The target is a bacterial protein containing a DUF1064 domain. Its binding site combined the face of a helix with neighbouring strands and loops, and the binder was a nanobody of 117 residues. Every structure and outcome here was computed, and none was measured.

Target sequence: MIALKPSMRMRALGRLKQGERNKTEIAYEDDVLKPAMQAGEVLWYAFEPWKIRIGKNCFYTPDYAVLSRNGQLECHEVKGHPRIFMDDAKVKVRAASAVMPFRFLVAFPIPKNEGGGWRTVEY

Starting nanobody: QVQLVESGGGLVQAGGSLRLSCAASGITVSSYSTAWYRQDPGKQRALVARIDYDAELEYDDSVKGRFTISRDNAKNTVHLQMNSLKPEDTAVYYCNALRWSTYSAYWGQGTQVTVSS

This is the structural model for those sequences.
């Protein structure tokens, strides 16, 4: 299986550091996406390759786009804690899920004192 | 609470053998893709061997014929039998469990394998 390289990425934030992932996103990529690609279960992923229009002047940029082995496109949102995934972020994910034929997953790290690892919620 | 606990690492002379064990709790190993990865200093983890939930096997080319991954569903453990060890097999070895449909992922703390020449 030939692994696809991520496309060039841009991050438009008030304190943007071009192409930079936060620590939680790096950990998700290292713990989940890279192993999945090495195992052939993910064919391709890229950090923030898409901006999804979910309404007039309303956009959602998932953290990762992922192509699974079965050809399913997925958007993965990575959050450091369930409480950080606030109501406005949930609305955007649900709105994107309603208009795009992708799986939308939100990934949370499990605290080290609870065993570590990663879990997801699908929208 | 999911926990993966590796054991069986250590120091061994080239040509020797080790058997790594990964005891799982909080998951049923047969419902996961389970694997052993290695990590060299400053590098990303690399797959050594995988056994999927349908028992399909995958090995890195460098260990084929020398290493065997297996799963004991009754004891909820995963093993890596490492034979004909070489100094280049020296690394930290991690047990991994992934559920592809949900991207649930668990990693052990790692066990050091050191092969002296």
């Amino acid at each position: 299986m030939i692994a696809l390289k991520p496309s060039m990425r841009m991050r438009a934030l008030g304190r943007l550091k071009q192409g930079e992932r936060n620590k939680t996103e790096i950990a998700y990529e290292d713990d989940v996406l890279k192993p999945a690609m090495q195992a052939g279960e993910v064919l391709w992923y890229a950090f923030e390759p898409w901006k999804i229009r979910i309404g007039k002047n309303c956009f959602y940029t998932p953290d990762y786009a992922v192509l699974s082995r079965n050809g399913q496109l997925e958007c993965h949102e990575v959050k450091g804690h369930p409480r950080i995934f606030m109501d406005d972020a949930k609305v955007k994910v649900r709105a994107a899920s309603a208009v795009m034929p992708f799986r939308f997953l939100v990934a949370f790290p499990i605290p080290k004192n609870e065993g570590g690892g990663w879990r997801t919620v699908e929208y | 609470q999911v926990q993966l606990v590796e054991s069986g690492g250590g120091l061994v002379q080239a040509g020797g053998s080790l058997r790594l064990s990964c005891a799982a709790s909080g998951i049923t190993v047969s419902s996961y893709s389970t694997a052993w990865y290695r990590q060299d200093p400053g590098k990303q983890r690399a797959l050594v061997a995988r056994i999927d939930y349908d028992a399909e096997l995958e090995y890195d080319d460098s260990v084929k014929g020398r290493f065997t991954i297996s799963r004991d569903n009754a004891k909820n453990t995963v093993h890596l039998q490492m034979n004909s060890l070489k100094p280049e097999d020296t690394a930290v070895y991690y047990c991994n469990a992934l559920r592809w449909s949900t991207y649930s992922a668990y990693w052990g703390q790692g066990t050091q394998v050191t092969v002296s020449s």

Residues are numbered sequentially along each chain, without an antibody numbering scheme. In the starting model, the binder's CDR3 loop reached from the target's helix to its strands, hydrogen bonding through its backbone to Arg103, Trp118 and Thr120. The binder's framework met the helix at Asp31 and Pro35. Each variant made one substitution in the running best, initially this design.

The first variant, E58W, changed a CDR2 glutamate that only grazed the target's Gln38 and Ala39. Following E58W, the binder was predicted to bind about as strongly as before, and the substitution was not kept. The tryptophan found no lasting contact, although binder Leu47 gained contacts with the same two target residues. Extra bulk at position 58 apparently offered little.

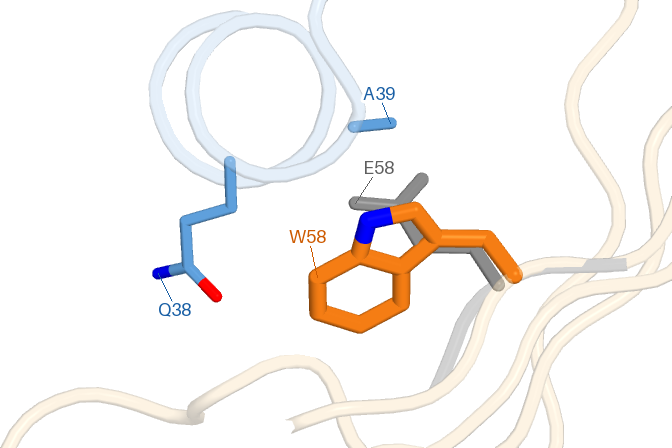
E58W beside target Gln38 and Ala39, with the old side chain gray, the new one orange and target residues blue, as in all the close-ups. Throughout, dashed lines are the polar contacts of just the one model drawn; only those that persist from model to model count as bonds in the text.

Next came A105P, at a CDR3 alanine whose backbone hydrogen bonded to that of target Trp118. Here the substitution sharply lowered predicted binding, leaving no reliable pose. Proline has no amide hydrogen to donate and restricts the backbone, so it probably disrupted this strand-like pairing.

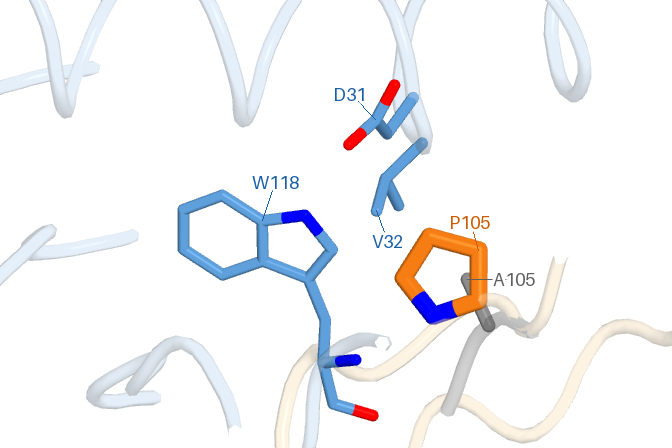
A105P laid onto the earlier pose, near target Asp31, Val32 and Trp118.

Y106S removed a CDR3 ring that rested against target Ile110. With this change, modelled affinity held roughly steady, and the tyrosine stayed. The serine merely brushed target Gly117, suggesting that the packing against Ile110 contributed little.

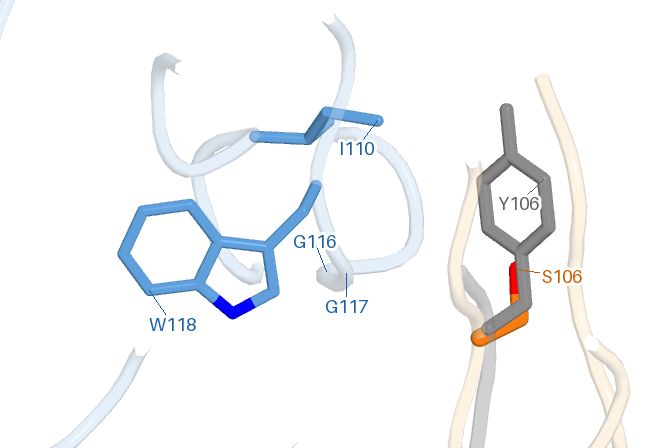
Y106S with target Ile110, Gly116, Gly117 and Trp118.

A105S added a hydroxyl to the alanine paired with target Trp118. It reduced predicted affinity and was dropped. The serine preserved the pairing and added a hydrogen bond to the backbone of target Asp31, but binder Trp107 lost its packing on Pro35. The new bond may not have repaid that disturbance.

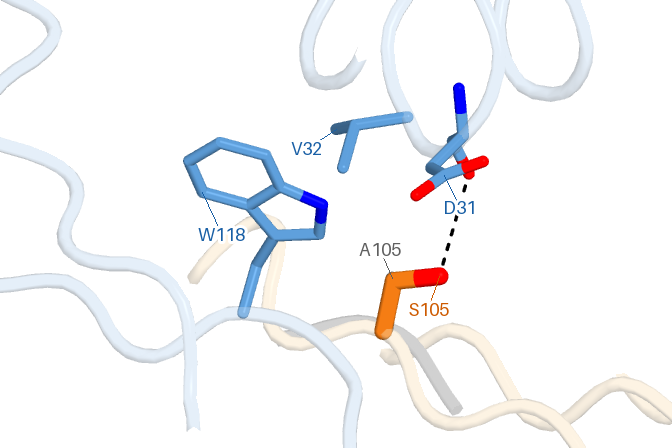
A105S with target Asp31, Val32 and Trp118.

L98K replaced a CDR3 leucine that lightly touched Asp31, Pro35 and Ala36 on the target's helix. According to the model, it strongly disfavored complex formation, and no dependable pose emerged. A charge may have been hard to accommodate beside the nonpolar proline and alanine.

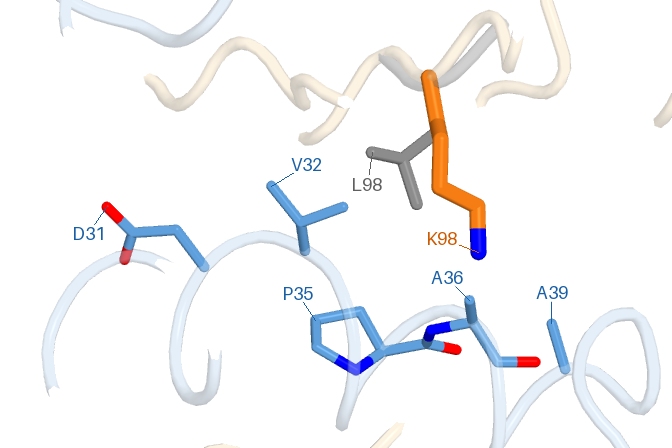
L98K laid onto the earlier pose, near target Asp31, Val32, Pro35, Ala36 and Ala39.

Binder Tyr103 lay against the target's Val32, Val42, Glu74 and His76, and hydrogen bonded to Glu74. Following Y103D, the binder was expected to bind far more weakly, and it could not be placed with confidence. Aspartate removed the ring and would have brought a negative charge toward Glu74, both plausible penalties.

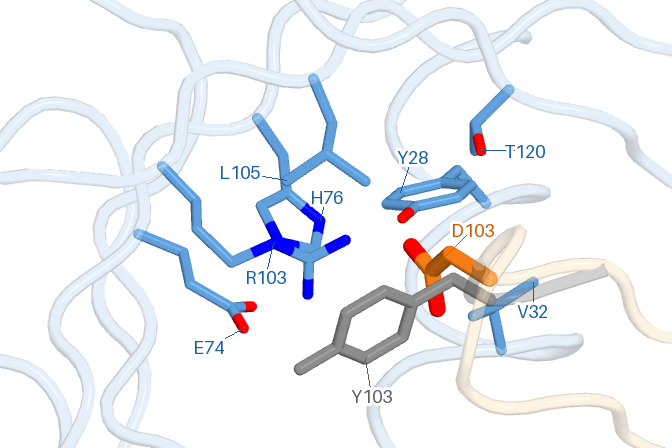
Y103D laid onto the earlier pose, with target residues including Val32, Glu74 and His76.

Y103G took away the same tyrosine's packing and hydrogen bond without adding a charge. This too greatly lowered computed binding, again with no trustworthy pose. Losing the side chain seemed damaging in itself, though glycine may also have loosened the loop.

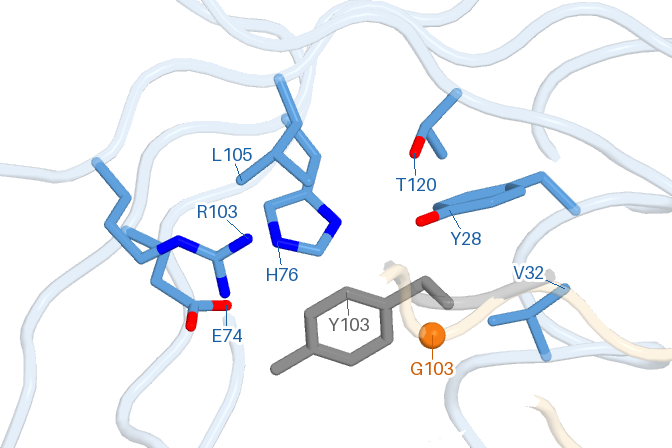
Y103G laid onto the earlier pose, with target residues including Val32, Glu74 and His76.

L98Q put a neutral, polar side chain in place of the leucine skimming the target's helix. Predicted affinity fell steeply, and the model settled on no convincing complex. Taken with the lysine result, this suggested that the position needed nonpolar character, however faint its contacts looked.

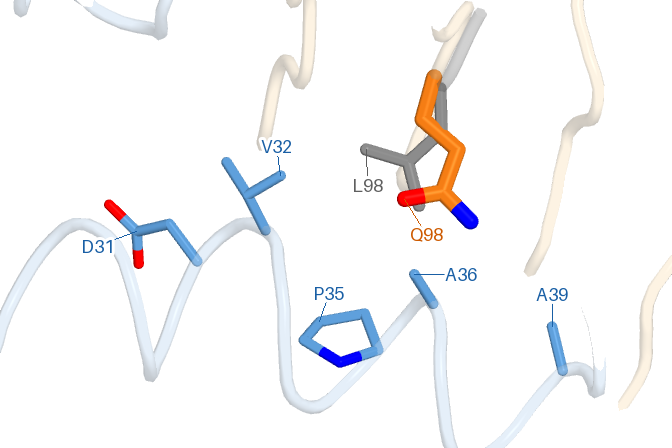
L98Q laid onto the earlier pose, near target Asp31, Val32, Pro35, Ala36 and Ala39.

R50V shortened a CDR2 arginine that leaned on target Ala39. It cut modelled affinity severely and left the pose uncertain. One packing contact hardly explained so much, but the arginine's positive charge may have mattered near target Glu41, which lay close to the binder's likewise negative Asp52.

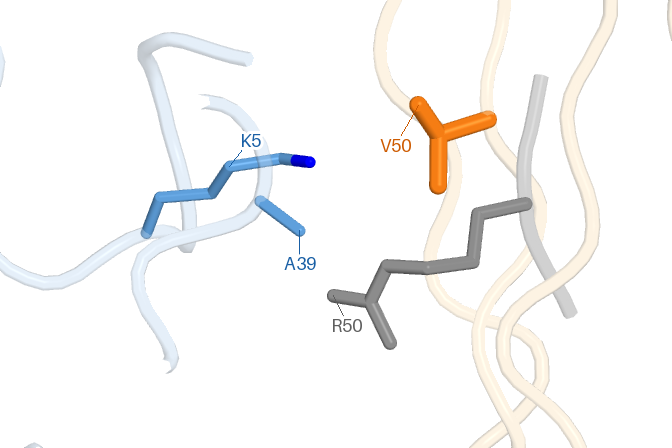
R50V with target Lys5 and Ala39.

E58K reversed the charge of the glutamate at the edge of target Gln38 and Ala39. The model indicated that it favored complex formation, and this variant became the running best. The lysine hydrogen bonded to the backbone of Gln38, while binder Tyr106 gained packing on Gly117. Gln38 lies near the end of the helix, where exposed carbonyls would plausibly suit lysine better than glutamate or tryptophan.

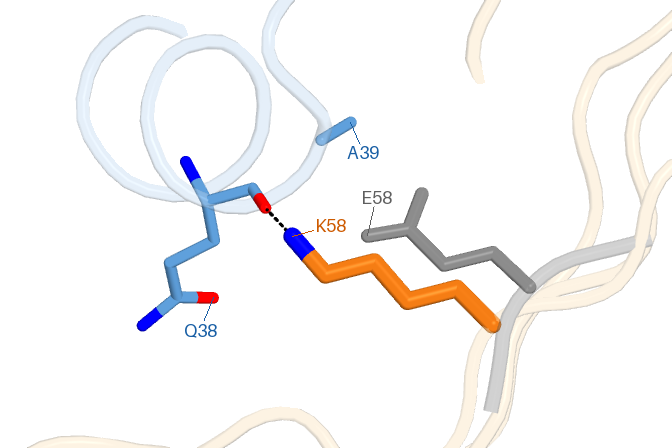
E58K with target Gln38 and Ala39.

A105S was then tried alongside Lys58, at an alanine that now both paired with and packed against target Trp118. The binder was again predicted to bind more weakly, so alanine remained. Serine kept the pairing, bonded to the Asp31 backbone and touched Val32, but no longer packed on Trp118. In both backgrounds, a small nonpolar side chain seemed the better fit.

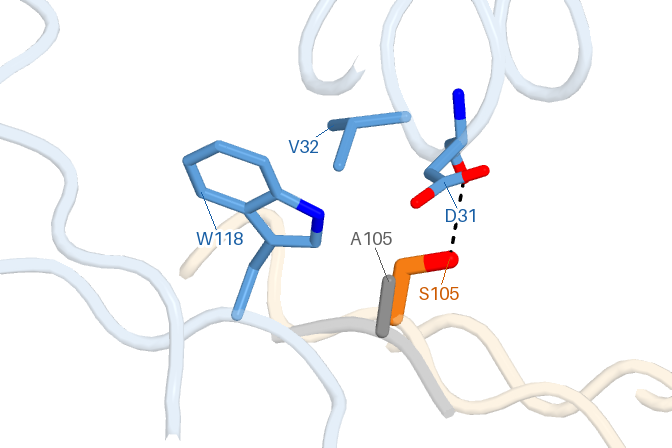
A105S in the Lys58 design, with target Asp31, Val32 and Trp118.

Y103S exchanged the tyrosine spanning target Val32, Val42, Glu74 and His76 for a small polar residue. Here the substitution lowered predicted binding and was set aside. The serine packed only on Thr120, and binder Ser101 lost its backbone bond to target Arg103. A hydroxyl on so short a side chain presumably could not reach Glu74 or fill the ring's space.

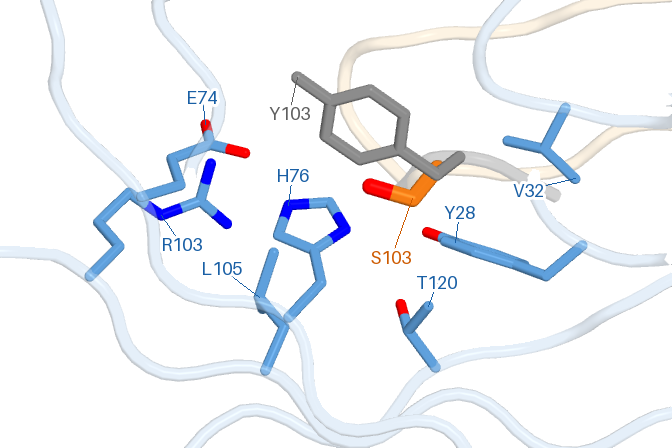
Y103S with target residues including Val32, Glu74, His76 and Thr120.

L98G stripped the side chain from the leucine, which in the running best sat against target Pro35. Computed affinity dropped heavily, with no credible pose. Since glycine brought no polar side chain, the result suggested that nonpolar bulk itself was needed here.

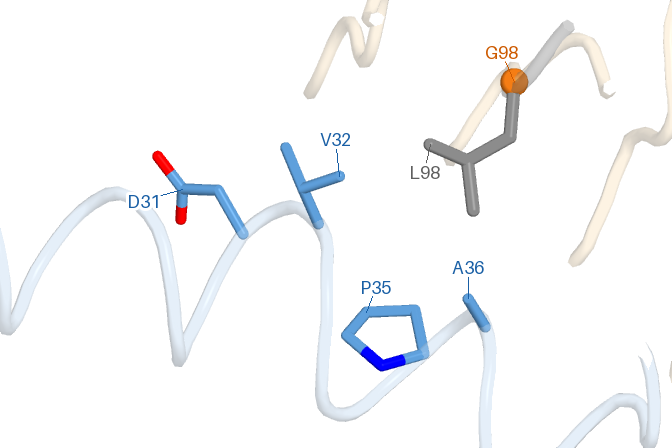
L98G laid onto the earlier pose, near target Asp31, Val32, Pro35 and Ala36.

W100S replaced a large CDR3 tryptophan lying across the target's Ala36, Ala39 and Glu41. It raised predicted affinity and joined E58K in the running best. The serine hydrogen bonded to Glu41 and packed against it, while binder Leu47 settled onto Gln38 and Leu98 onto Ala36. A small hydroxyl probably suited the carboxylate better, and may have let its neighbours approach the helix.

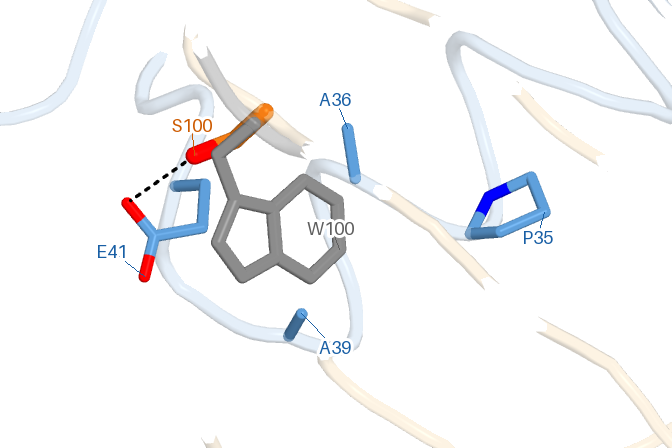
W100S with target Pro35, Ala36, Ala39 and Glu41.

S104A removed the hydroxyl from a CDR3 serine in marginal contact with target Trp118 and Arg119. It was predicted to favor complex formation and was carried forward in the running best. The alanine still only skimmed Trp118. Elsewhere, binder Ser33 gained a hydrogen bond and packing with Glu41, and Gln44 met target Lys34, though Ser100 stopped packing on Glu41. The benefit was probably indirect, perhaps through the loop's shape.

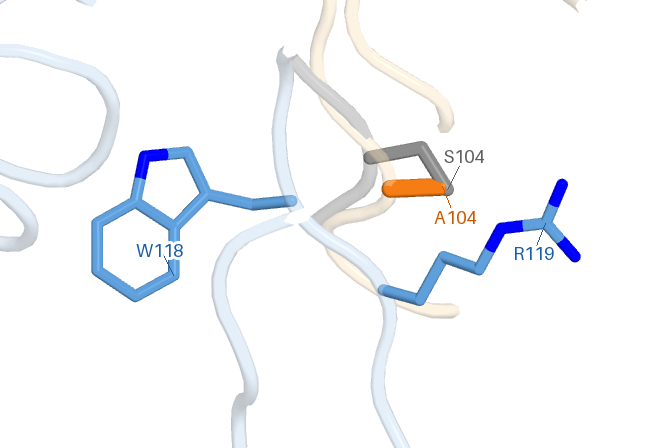
S104A with target Trp118 and Arg119.

T102A trimmed a CDR3 threonine whose backbone hydrogen bonded to target Thr120. Following this substitution, the binder was expected to bind much more weakly. The backbone bond survived and a few contacts appeared elsewhere, but binder Ser33 let go of Glu41 and Leu47 lost its bond to Gln38. The local contacts did not explain the drop, although threonine's branched side chain may have helped keep the loop extended.

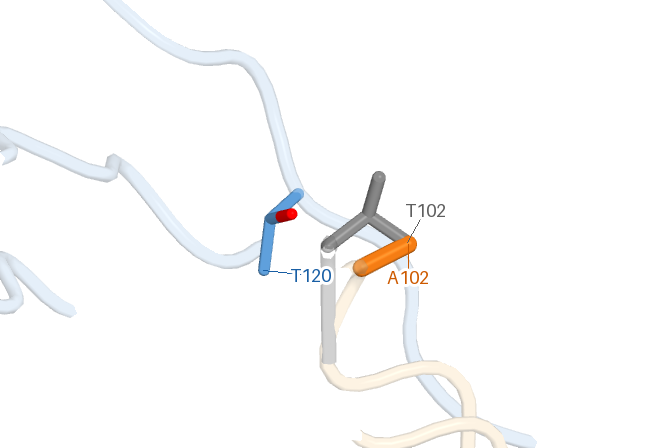
T102A with target Thr120.

Y106D placed an aspartate where the binder's tyrosine met target Ile110. Here modelled binding fell a long way. The aspartate held no stable contact and the pose moved, separating binder Ser33 from Glu41 and breaking the bond from Tyr37 to the Pro35 backbone. Serine had been tolerated in the starting design, so the charge, beside a target loop carrying Glu114, was a likelier culprit than the missing ring.

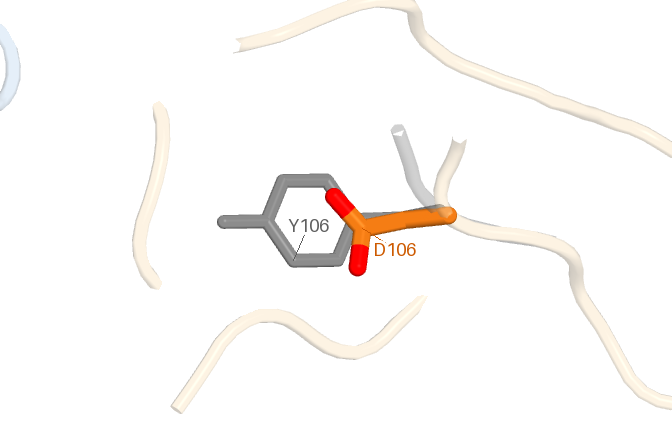
Y106D with the old binder laid onto the new pose, and no target residue near enough to draw.

Y103N changed the tyrosine that bonded to target Glu74 and now touched Leu105 as well as Val32, Val42 and His76. The binder's predicted affinity declined sharply. Asparagine only grazed Trp118, Arg119 and Thr120, and the bond from binder Ser101 to target Arg103 disappeared. Like the other small replacements, it apparently could not fill the space, though the contacts did not show why serine had cost less.

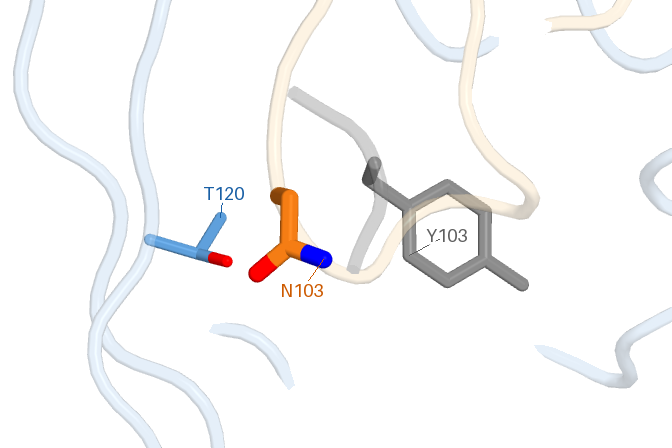
Y103N with the old binder laid onto the new pose, beside target Thr120.

L98F enlarged the leucine, by now packed against target Ala36 and Glu41. It left computed affinity essentially unchanged, and leucine was retained. Phenylalanine kept both contacts, while binder Tyr103 gained packing on Val66 and Lys58 lost its bond to Gln38. Unlike lysine, glutamine or glycine, it supplied the nonpolar bulk this position seemed to need.

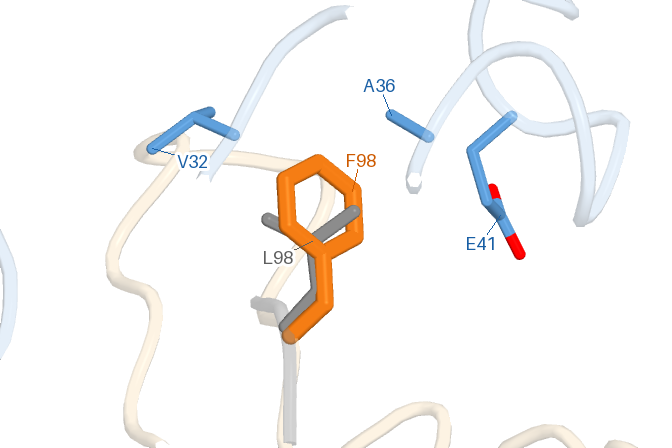
L98F with target Val32, Ala36 and Glu41.

The best design overall carried E58K, W100S and S104A. It was predicted to bind far better than the starting nanobody, with a confidently modelled interface.

Final nanobody: QVQLVESGGGLVQAGGSLRLSCAASGITVSSYSTAWYRQDPGKQRALVARIDYDAELKYDDSVKGRFTISRDNAKNTVHLQMNSLKPEDTAVYYCNALRSSTYAAYWGQGTQVTVSS

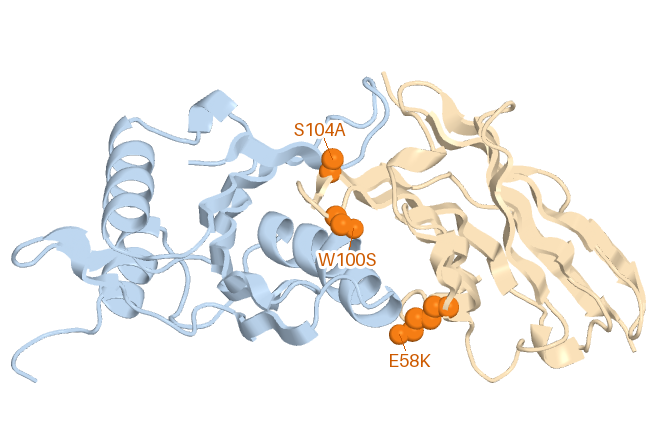
The final complex, with the target pale blue, the binder pale orange and the side chains that differ from the start as orange spheres.

Against this target, the predictions favor a CDR3 whose backbone at binder positions 101, 102 and 105 bonds to the target's Arg103, Thr120 and Trp118. They favor threonine at 102, alanine at 104 and 105, and tyrosine at 103, where the ring covers nonpolar surface and the hydroxyl can reach Glu74. Binder position 98 suits a substantial hydrophobic residue, leucine or phenylalanine, against the helix.

Around the end of that helix, the models prefer polar partners: serine at binder position 100 for target Glu41, lysine at 58 for the Gln38 backbone, and arginine at 50, which formed a salt bridge with Glu41 in the final complex. The binder's Tyr37, Arg45, Leu47 and Trp107 also lined the helix, while Asp52 and Glu56 paired with target Arg69, but none of these was varied.

The predictions argue against small replacements at binder position 103, lysine, glutamine or glycine at 98, proline or serine at 105, alanine at 102, valine at 50 and aspartate at 106. They also caution against judging a residue by its contacts alone, since the well-packed Trp100 was better replaced, while the lightly touching Leu98 was hard to do without.